Mutating an antibody Fv against a DUF3127 domain-containing protein

The antibody covers a largely hydrophobic patch of strands and adjoining loops, rich in valine, on a DUF3127 domain-containing protein from unclassified Bacteroidales.

Target sequence: MEIIGKIVVVLPVQTGANKSGKAWSKQVYVLEETDARYPQKVVFELFGEQRIKDADLHIDEVVKLYFSIDGSEYNGKWYSKNNGFRVEKQ

Starting Fv: VH: EVQLVQSGAEVKKPGESLKISCKGSGYNFTDYVLGWVRQMPGKGLEWMGVIFLYEDVTRYSPSFQGQVTISADKSISTAYLQWSSLKASDTAMYYCARFDYDIEGGTLYFNMAVWGKGTTVTVSS VL: QSVLTQPPSASGTPGQRVTISCSGSSSDFARLNVYWYQQLPGTAPKLFIYRNNQRASGVPDRFSGSKSGTSASLAISGLRSEDEADYYCAATEDFTPDTVFGTGTKVTVL

The two are predicted to dock like this:
């Protein structure tokens, strides 16, 4: 899926390690859709230190986001997240 | 313990400058949004603006745009609210507050969960 | 929308239920997330209700929030003398910390 919008929120980089001890990083953003009659906002994340660094996203930048939707379950509750895998500054 | 420690009370004259501070402790200062709230004597709460400390980006309420400056020194975990020329109408209590956030159902929410005790500013001739 | 309207005061006797309304002047109120703050005399505000109806940690369950498309409400059941305070609603849009406060309601316990 793809969307064009302006970055309106950048949250801090989160880090940790998985069960095998491999380090991970992620960063959560909010994109506000541009040029739409009813602009929507998308909470998305970038996973991986290099992807975050290469994207170099900041508030007020307009980008084209390529993302996939992933569902997960935790404590009997279902969550949906948007995984960004490609970002193009406009 | 998560705390916001605000600077002491100020008594000023009109036309003077002022910079009051809010020091965060017990948490990673740059991970949070920090806001300022005014309360004039006997009046309600007014949101003045915020600073996104991670991005070093400020946003102001329209009523306060151009009237105050919000800034921070990340090296000492301290945010500031600043006037270049005080007016008698600036007499008020000023609170800083840290926003917590959560993500629920694909939506991001902010709330002011942690408050400083406030700084009293009195401006009189 | 720059302000939310609350009644200036509300009162009750111990054990009664008191409700405080919060309304905006905009048809967009349905999209707002409503919060409630208690301010005891001489103290900083304290978050009591977030995301319309969620109680903050340590808040007694006699406090409850609700929201419809045009207004929100804070209810205090089993009113106690320690509930005498000013109560402010506040609202944000999704995704932003930008906040609008209500006019405030002084709750008096008779």
């Amino acid at each position: 899926m793809e969307i064009i919008g302006k970055i309106v929120v950048v949250l801090p980089v989160q880090t940790g390690a998985n069960k095998s001890g491999k380090a991970w990083s992620k960063q959560v953003y909010v994109l506000e859709e541009t040029d739409a009659r009813y602009p929507q906002k998308v909470v998305f994340e970038l996973f991986g230190e290099q992807r975050i660094k290469d994207a170099d996203l900041h508030i007020d930048e307009v980008v084209k986001l390529y993302f996939s939707i992933d569902g997960s379950e935790y404590n009997g509750k279902w969550y949906s997240k948007n995984n960004g895998f490609r970002v193009e500054k406009q | 313990e998560v705390q916001l420690v605000q600077s002491g009370a100020e008594v000023k004259k009109p036309g003077e400058s002022l910079k009051i501070s809010c020091k965060g402790s017990g948490y990673n200062f740059t991970d949070y949004v920090l806001g300022w709230v005014r309360q004039m004597p006997g009046k309600g709460l007014e949101w003045m603006g915020v600073i996104f400390l991670y991005e070093d980006v400020t946003r102001y309420s329209p009523s306060f745009q151009g009237q105050v400056t919000i800034s921070a020194d990340k090296s000492i975990s301290t945010a500031y609210l600043q006037w270049s020329s005080l007016k008698a109408s600036d007499t008020a209590m000023y609170y800083c507050a840290r926003f917590d956030y959560d993500i629920e159902g694909g939506t991001l929410y902010f709330n002011m969960a942690v408050w400083g005790k406030g700084t009293t500013v009195t401006v009189s001739s | 929308q720059s302000v939310l309207t609350q009644p200036p005061s509300a009162s009750g006797t111990p054990g009664q239920r008191v409700t405080i309304s919060c309304s905006g002047s905009s048809s967009d109120f349905a999209r707002l997330n409503v919060y409630w703050y208690q301010q005891l005399p001489g103290t900083a505000p304290k978050l009591f209700i977030y995301r319309n109806n969620q109680r903050a940690s340590g808040v007694p369950d006699r406090f409850s929030g609700s929201k419809s498309g045009t207004s929100a409400s804070l209810a205090i059941s089993g009113l106690r003398s320690e509930d005498e305070a000013d109560y402010y609603c506040a609202a944000t849009e999704d995704f932003t910390p930008d906040t609008v406060f209500g006019t405030g309601t002084k709750v008096t316990v008779l």

Heavy-chain residues carry the prefix H:, light-chain residues L:, and target residues none; numbering runs sequentially along each chain rather than by an antibody convention. All structures and mutational effects here are computed, not measured. Each trial mutates the incumbent, the best design so far.

Trial 1. H:Y101G/H:I103F/H:G106K alters CDR-H3, where H:Tyr101 rests on Leu11, H:Ile103 grazes Val28 and Val43, and H:Gly106 brushes Val43. The variant is predicted to bind the target less well and is dropped. It has no reliable pose, so lost packing and added bulk are both possible causes.

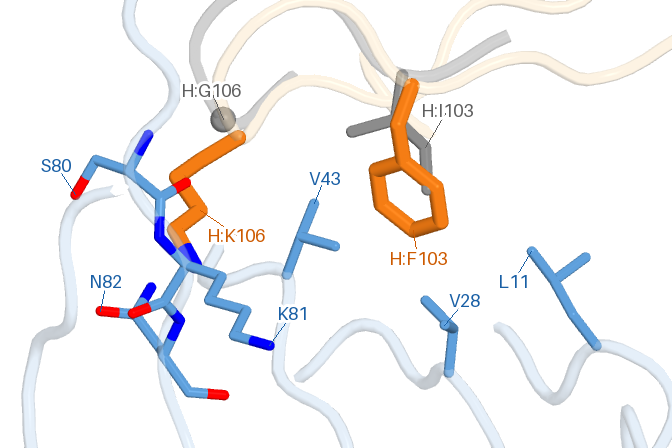
H:I103F/H:G106K laid onto the incumbent's pose near Val28, Val43 and Asn82, with old side chains gray, new ones orange and target residues blue. Throughout, dashed lines are the polar contacts of just the one model drawn; the text follows the consensus of the predictions, so the two can differ.

Trial 2. H:T30F/H:D31I/H:E104D changes H:Thr30, which skims Pro12, H:Asp31, which lies against it, and H:Glu104, which has no steady partner. The modelled grip is about as tight as before, and the incumbent stays. H:Ile31 keeps the Pro12 contact while the other two make none, suggesting that this contact needs no charge.

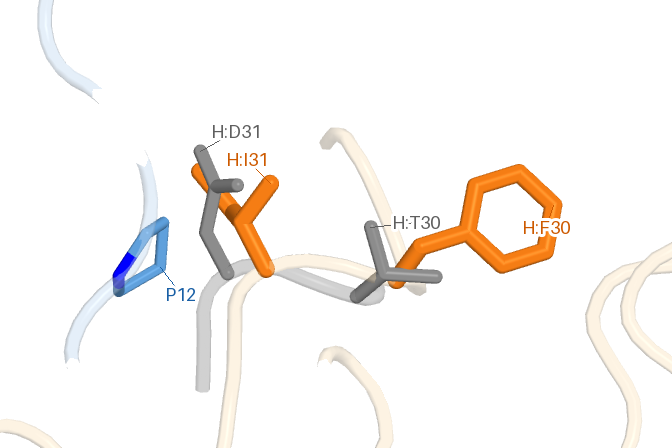
H:T30F/H:D31I beside Pro12.

Trial 3. H:T30V/H:D31N/H:Y101F revisits the two residues by Pro12 and removes the hydroxyl from the ring on Leu11. One would expect this variant to bind more weakly than the incumbent, which is kept. The changes look mild, but no dependable pose emerges to explain the loss.

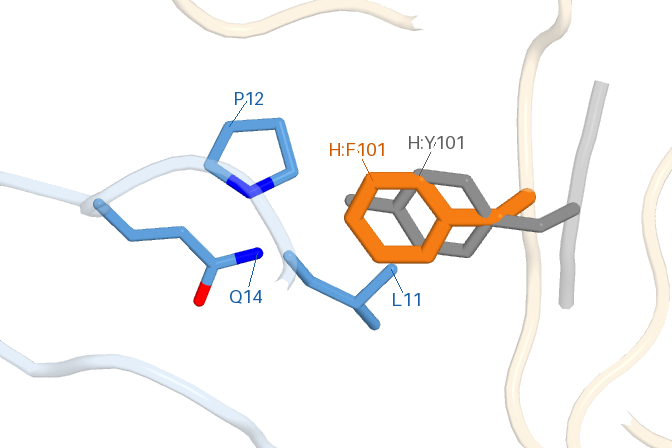
H:Y101F with Leu11, Pro12 and Gln14.

Trial 4. H:Y101I/H:I103A replaces the tyrosine on Leu11 and trims the isoleucine near Val28 and Val43. Predicted binding is about equal, so nothing is carried forward. H:Ile101 still meets Leu11, while H:Ala103 is out of contact. An aromatic ring is apparently not essential at H:101.

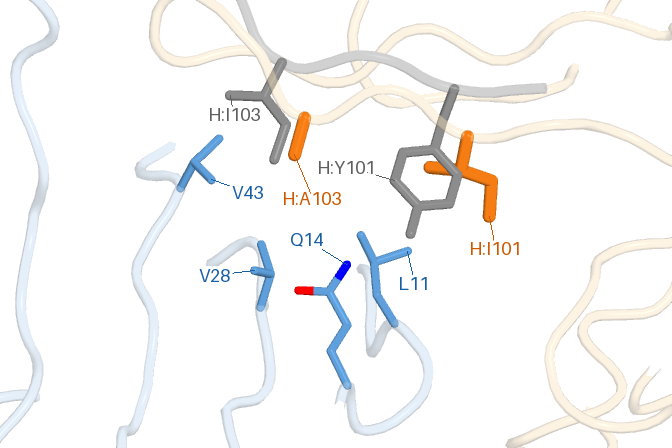
H:Y101I/H:I103A with Leu11, Gln14, Val28 and Val43.

Trial 5. H:G106R/L:F95Y mutates the glycine beside Val43 and the CDR-L3 phenylalanine lying across Val30, Lys41 and Val43. The computed grip is no tighter or looser, and the incumbent stands. L:Tyr95 keeps all three partners, as its similar ring would suggest. H:Arg106 touches and hydrogen-bonds to Ser80, without evident net benefit.

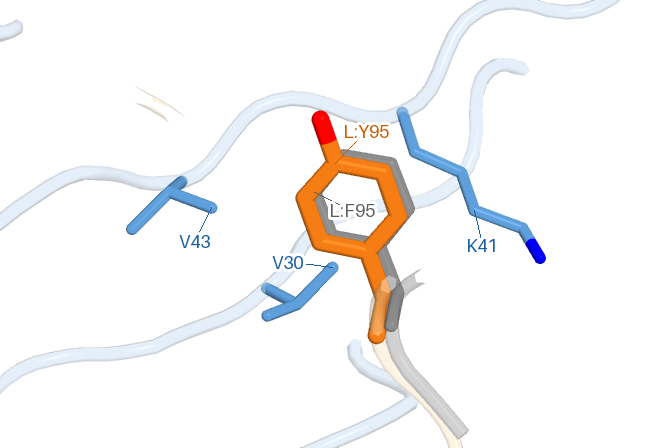
L:F95Y against Val30, Lys41 and Val43.

Trial 6. H:E55D/H:E104Q shortens H:Glu55 in CDR-H2, which leans on Val10 and Ile59 and hydrogen-bonds to His58, and neutralizes the unpartnered H:Glu104. Weaker binding is expected, and the pair is discarded. The pose is uncertain; aspartate may bring its charge too near the hydrophobic residues, though H:Gln104 could also matter.

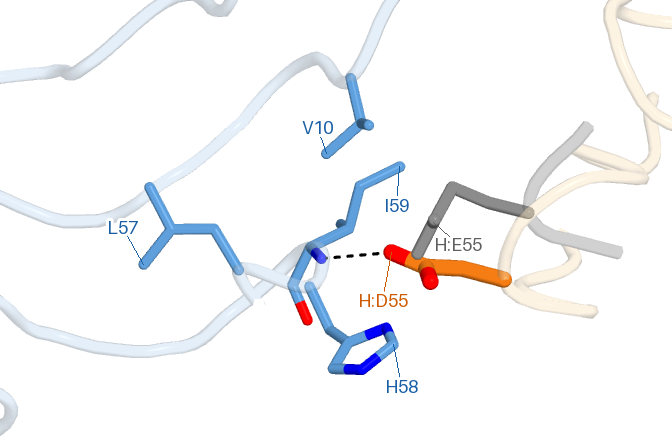
H:E55D among Val10, Leu57, His58 and Ile59.

Trial 7. H:D31M/H:E55L puts hydrophobic residues in place of the aspartate on Pro12 and the glutamate on Val10, His58 and Ile59. The variant is predicted to bind about equally and is not adopted. Both new residues keep the nonpolar contacts, but the His58 hydrogen bond goes and H:Leu108 leaves Val30. That bond seems dispensable.

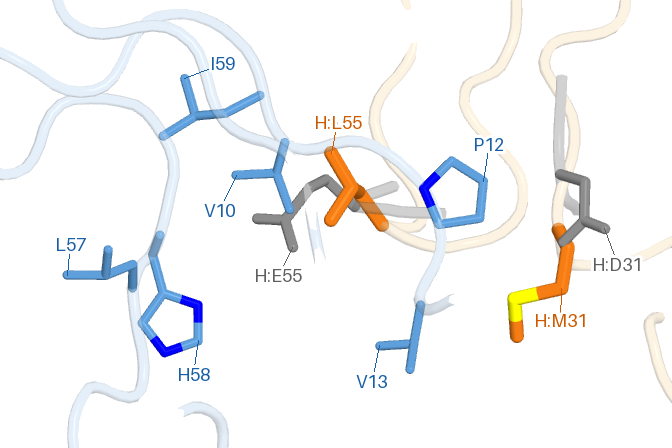
H:D31M/H:E55L with Val10, Pro12, His58 and Ile59.

Trial 8. H:Y54R/H:L108I changes two well-connected residues: H:Tyr54 covers Val10, Leu11 and Pro12 and hydrogen-bonds to Gln27, while H:Leu108 sits on Val9, Leu11 and Val30. The predicted grip loosens, so the incumbent remains. No trustworthy pose results. A charge on this greasy surface, or altered branching at H:108, could be responsible.

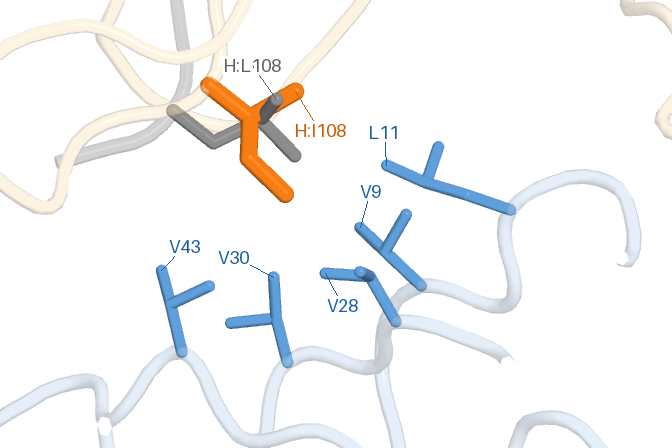
H:L108I with Val9, Leu11, Val28, Val30 and Val43.

Trial 9. H:I103K/H:L108Y replaces the isoleucine near Val28 and Val43 and the leucine on Val9, Leu11 and Val30. One would expect a weaker binder, and it is set aside. Its placement is unresolved, but lysine plausibly suits the valines poorly, and tyrosine may crowd the leucine's site.

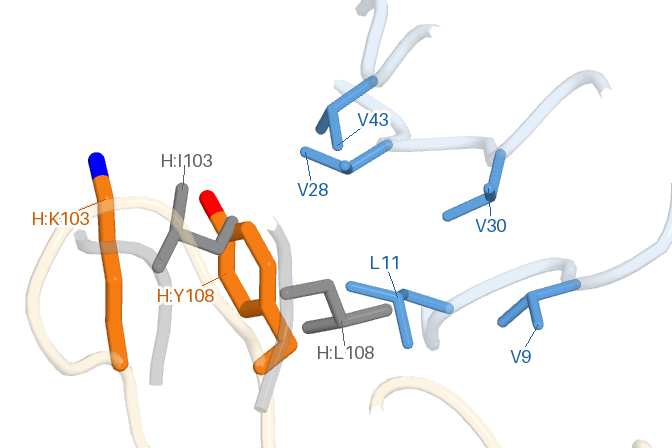
H:I103K/H:L108Y facing Val9, Leu11, Val28, Val30 and Val43.

Trial 10. H:F52E/H:Y101M removes the rings resting on Ile59 and Leu11, respectively. The variant is predicted to bind worse and goes no further. There is no convincing pose to inspect, though a carboxylate against Ile59 is a reasonable suspect.

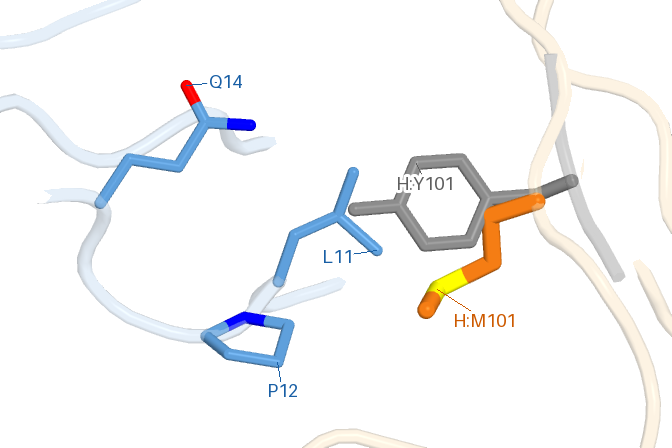
H:Y101M near Leu11, Pro12 and Gln14.

Trial 11. H:D31N/H:Y101A neutralizes the aspartate on Pro12 and cuts the tyrosine on Leu11 back to a methyl group. The modelled grip is looser, leaving the incumbent in place. The pose is again unsettled. Alanine may not reach Leu11, but H:D31N also featured in trial 3 and cannot be cleared.

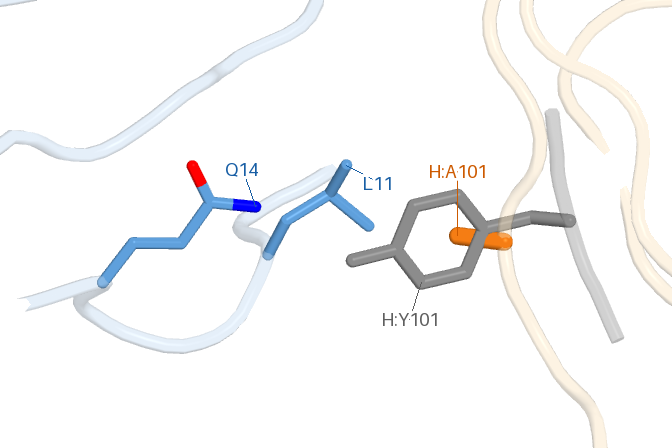
H:Y101A beside Leu11 and Gln14.

Trial 12. H:E55F/L:F95D exchanges the glutamate on Val10, His58 and Ile59 for a ring, and the ring on Val30, Lys41 and Val43 for an acid. Binding is expected to weaken, and neither is kept. No firm pose emerges. Aspartate might pair with Lys41, but would likely leave the valines uncovered; H:Phe55 may also be too bulky.

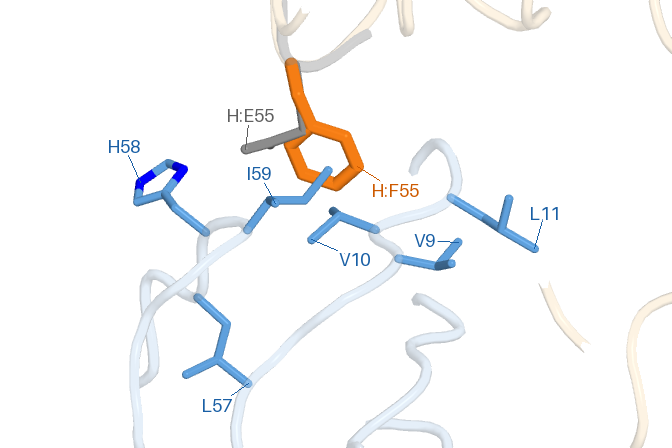
H:E55F laid onto the incumbent's pose near Val10, His58 and Ile59.

Trial 13. H:Y32H/H:G106N mutates H:Tyr32, which has no steady target contact, and the glycine that brushes Val43. The variant is predicted to bind far better and becomes the incumbent. H:His32 stays out of contact, whereas H:Asn106 hydrogen-bonds to the backbone of Lys41 and Val43. An amide can both donate and accept bonds along a strand, making it the likelier contributor, although the two mutations are not tested separately.

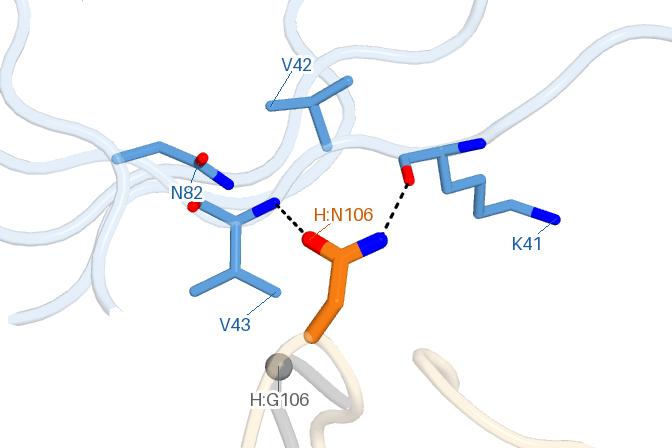
H:G106N alongside Lys41, Val42, Val43 and Asn82.

Trial 14. H:L53I/H:E55I changes the noncontacting H:Leu53 and H:Glu55, which now lies on Val10, His58 and Ile59 and hydrogen-bonds to His58 and the Ile59 backbone. The computed grip is tighter, and both mutations are carried forward. H:Ile55 keeps Val10 and Ile59 without those bonds, and H:Ile53 touches no target residue steadily. H:Tyr54 trades its Gln27 bond for one to the Val10 backbone, and H:Phe110 gains Leu11. Since leucine at H:55 brought no gain in trial 7, a subtle reseating may matter more than hydrophobicity alone.

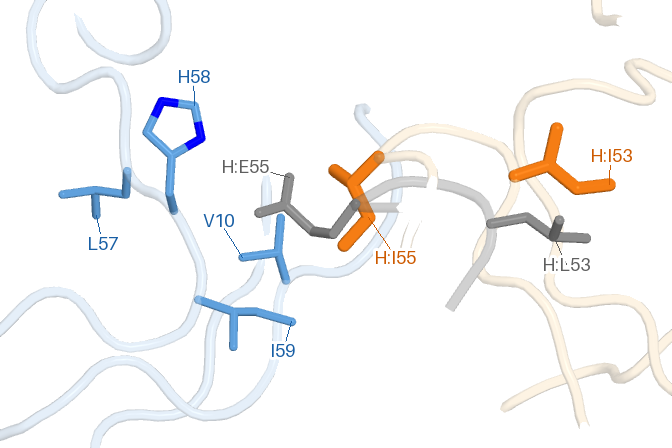
H:L53I/H:E55I with Val10, Leu57, His58 and Ile59.

Trial 15. H:Y54H/H:F110R replaces the tyrosine spanning Val10 to Pro12 and the phenylalanine on Leu11. One would expect far weaker binding, and the incumbent holds. H:His54 hydrogen-bonds to the Val10 and Leu11 backbone but no longer packs on Val10, and H:Arg110 finds no partner. The pose shifts, taking H:Asp31 off Pro12 and H:Ile103 off Leu11 and Val28. Disrupted packing around Leu11 is a plausible cause.

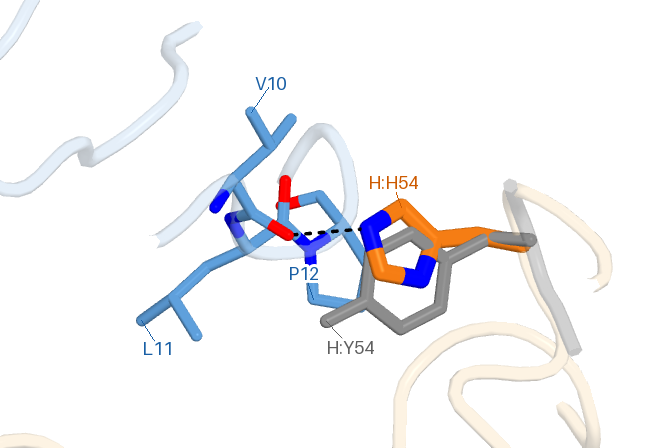
H:Y54H over Val10, Leu11 and Pro12.

Trial 16. H:T107I/L:Q54L/L:F95Y alters a threonine grazing Val43, a noncontacting CDR-L2 glutamine, and the phenylalanine now on Val30 and Lys41. The variant is predicted to bind better and takes over as incumbent. L:Tyr95 adds Val43, H:Ile107 only skims it, and L:Leu54 stays clear of the target. H:Ile103 gains Val43 but leaves Leu11, H:Asn106 adds a bond to Asn82, and H:Ile55 loses Ile59. Fuller coverage of Val43 may explain the gain, but L:F95Y brought none in trial 5's combination, so credit is uncertain.

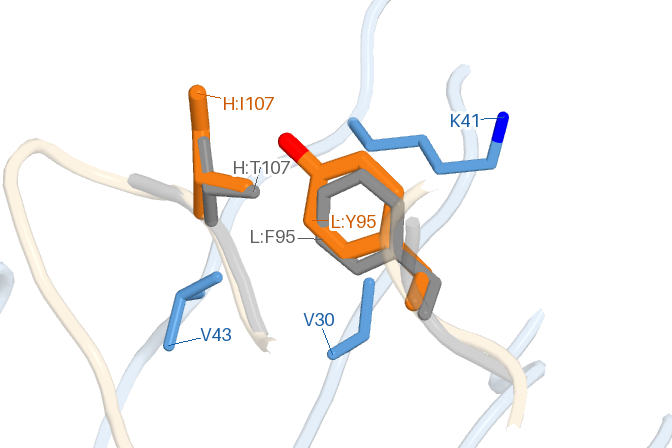
H:T107I/L:F95Y around Val30, Lys41 and Val43.

Trial 17. H:I103M/H:F110L/L:Y95S changes the isoleucine on Val28 and Val43, the phenylalanine on Leu11, and the tyrosine on Val30, Lys41 and Val43. The predicted grip is far looser, and the variant is dropped. It has no credible pose. Losing both rings probably strips too much cover from the hydrophobic patch.

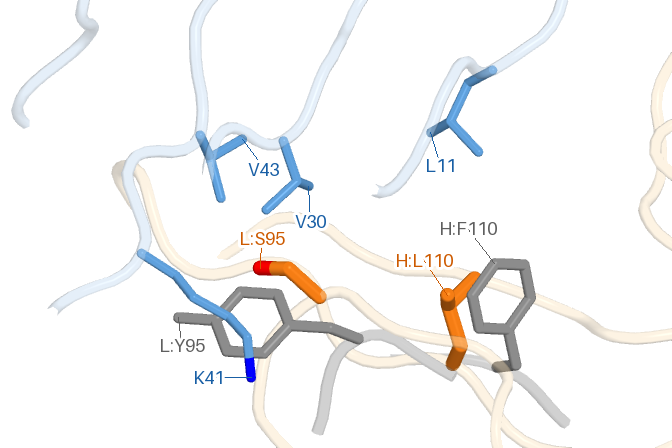
H:F110L/L:Y95S with Leu11, Val30, Lys41 and Val43.

Trial 18. H:Y54H/L:D94N/L:T96S changes the tyrosine over Val10 to Pro12 and two CDR-L3 residues without steady contacts. One would expect about equally tight binding, so the incumbent is retained. H:His54 keeps the Val10 backbone bond and lies on Leu11 and Pro12, though packing on Val10 goes, H:Asp31 leaves Pro12 and H:Leu108 leaves Val9. The light-chain replacements remain unengaged. Histidine's acceptability here points to H:F110R as the main problem in trial 15.

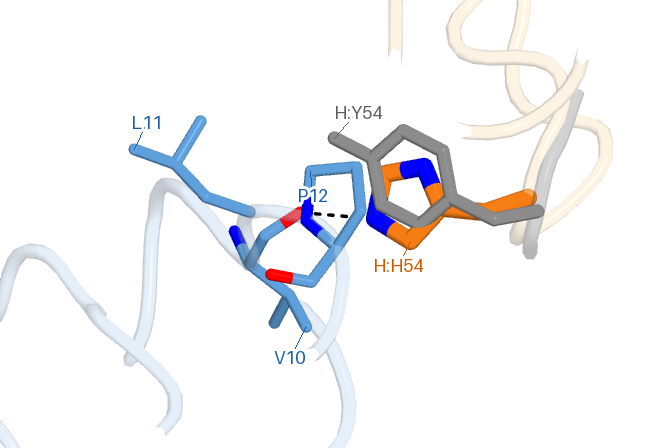
H:Y54H beside Val10, Leu11 and Pro12.

The best design overall comes from trial 16 and carries H:Y32H/H:L53I/H:E55I/H:G106N/H:T107I and L:Q54L/L:F95Y. It is predicted to bind far better than the starting Fv, with moderate confidence in the modelled interface.

Final Fv: VH: EVQLVQSGAEVKKPGESLKISCKGSGYNFTDHVLGWVRQMPGKGLEWMGVIFIYIDVTRYSPSFQGQVTISADKSISTAYLQWSSLKASDTAMYYCARFDYDIEGNILYFNMAVWGKGTTVTVSS VL: QSVLTQPPSASGTPGQRVTISCSGSSSDFARLNVYWYQQLPGTAPKLFIYRNNLRASGVPDRFSGSKSGTSASLAISGLRSEDEADYYCAATEDYTPDTVFGTGTKVTVL

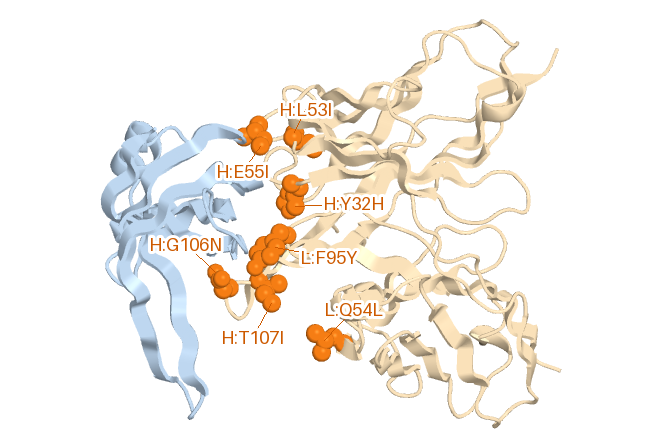
The final complex, with the target pale blue, the binder pale orange and side chains that differ from the start as orange spheres.

The predictions favor hydrophobic cover over the stretch from Val9 to Pro12, especially Leu11. That comes from H:Tyr101, H:Leu108, H:Phe110 and H:Tyr54, with H:Ile55 on Val10 and H:Asp31 on Pro12. Histidine appears acceptable at H:54, isoleucine at H:101, and isoleucine or methionine at H:31. On the neighboring strands, they favor an aromatic ring at L:95 across Val30, Lys41 and Val43, with H:Ile103 on Val28 and Val43.

The favored polar groups reach the target's backbone: H:Asn106 to Lys41 and Val43, with a further bond to Asn82, and H:Tyr54 to Val10. H:Glu104 also forms a salt bridge with Lys77, though its value is not isolated.

The predictions disfavor new charges against the hydrophobic patch, small residues at H:101 or L:95, and replacing H:Leu108 or H:Phe110. Every trial combines mutations, so these preferences remain inferences.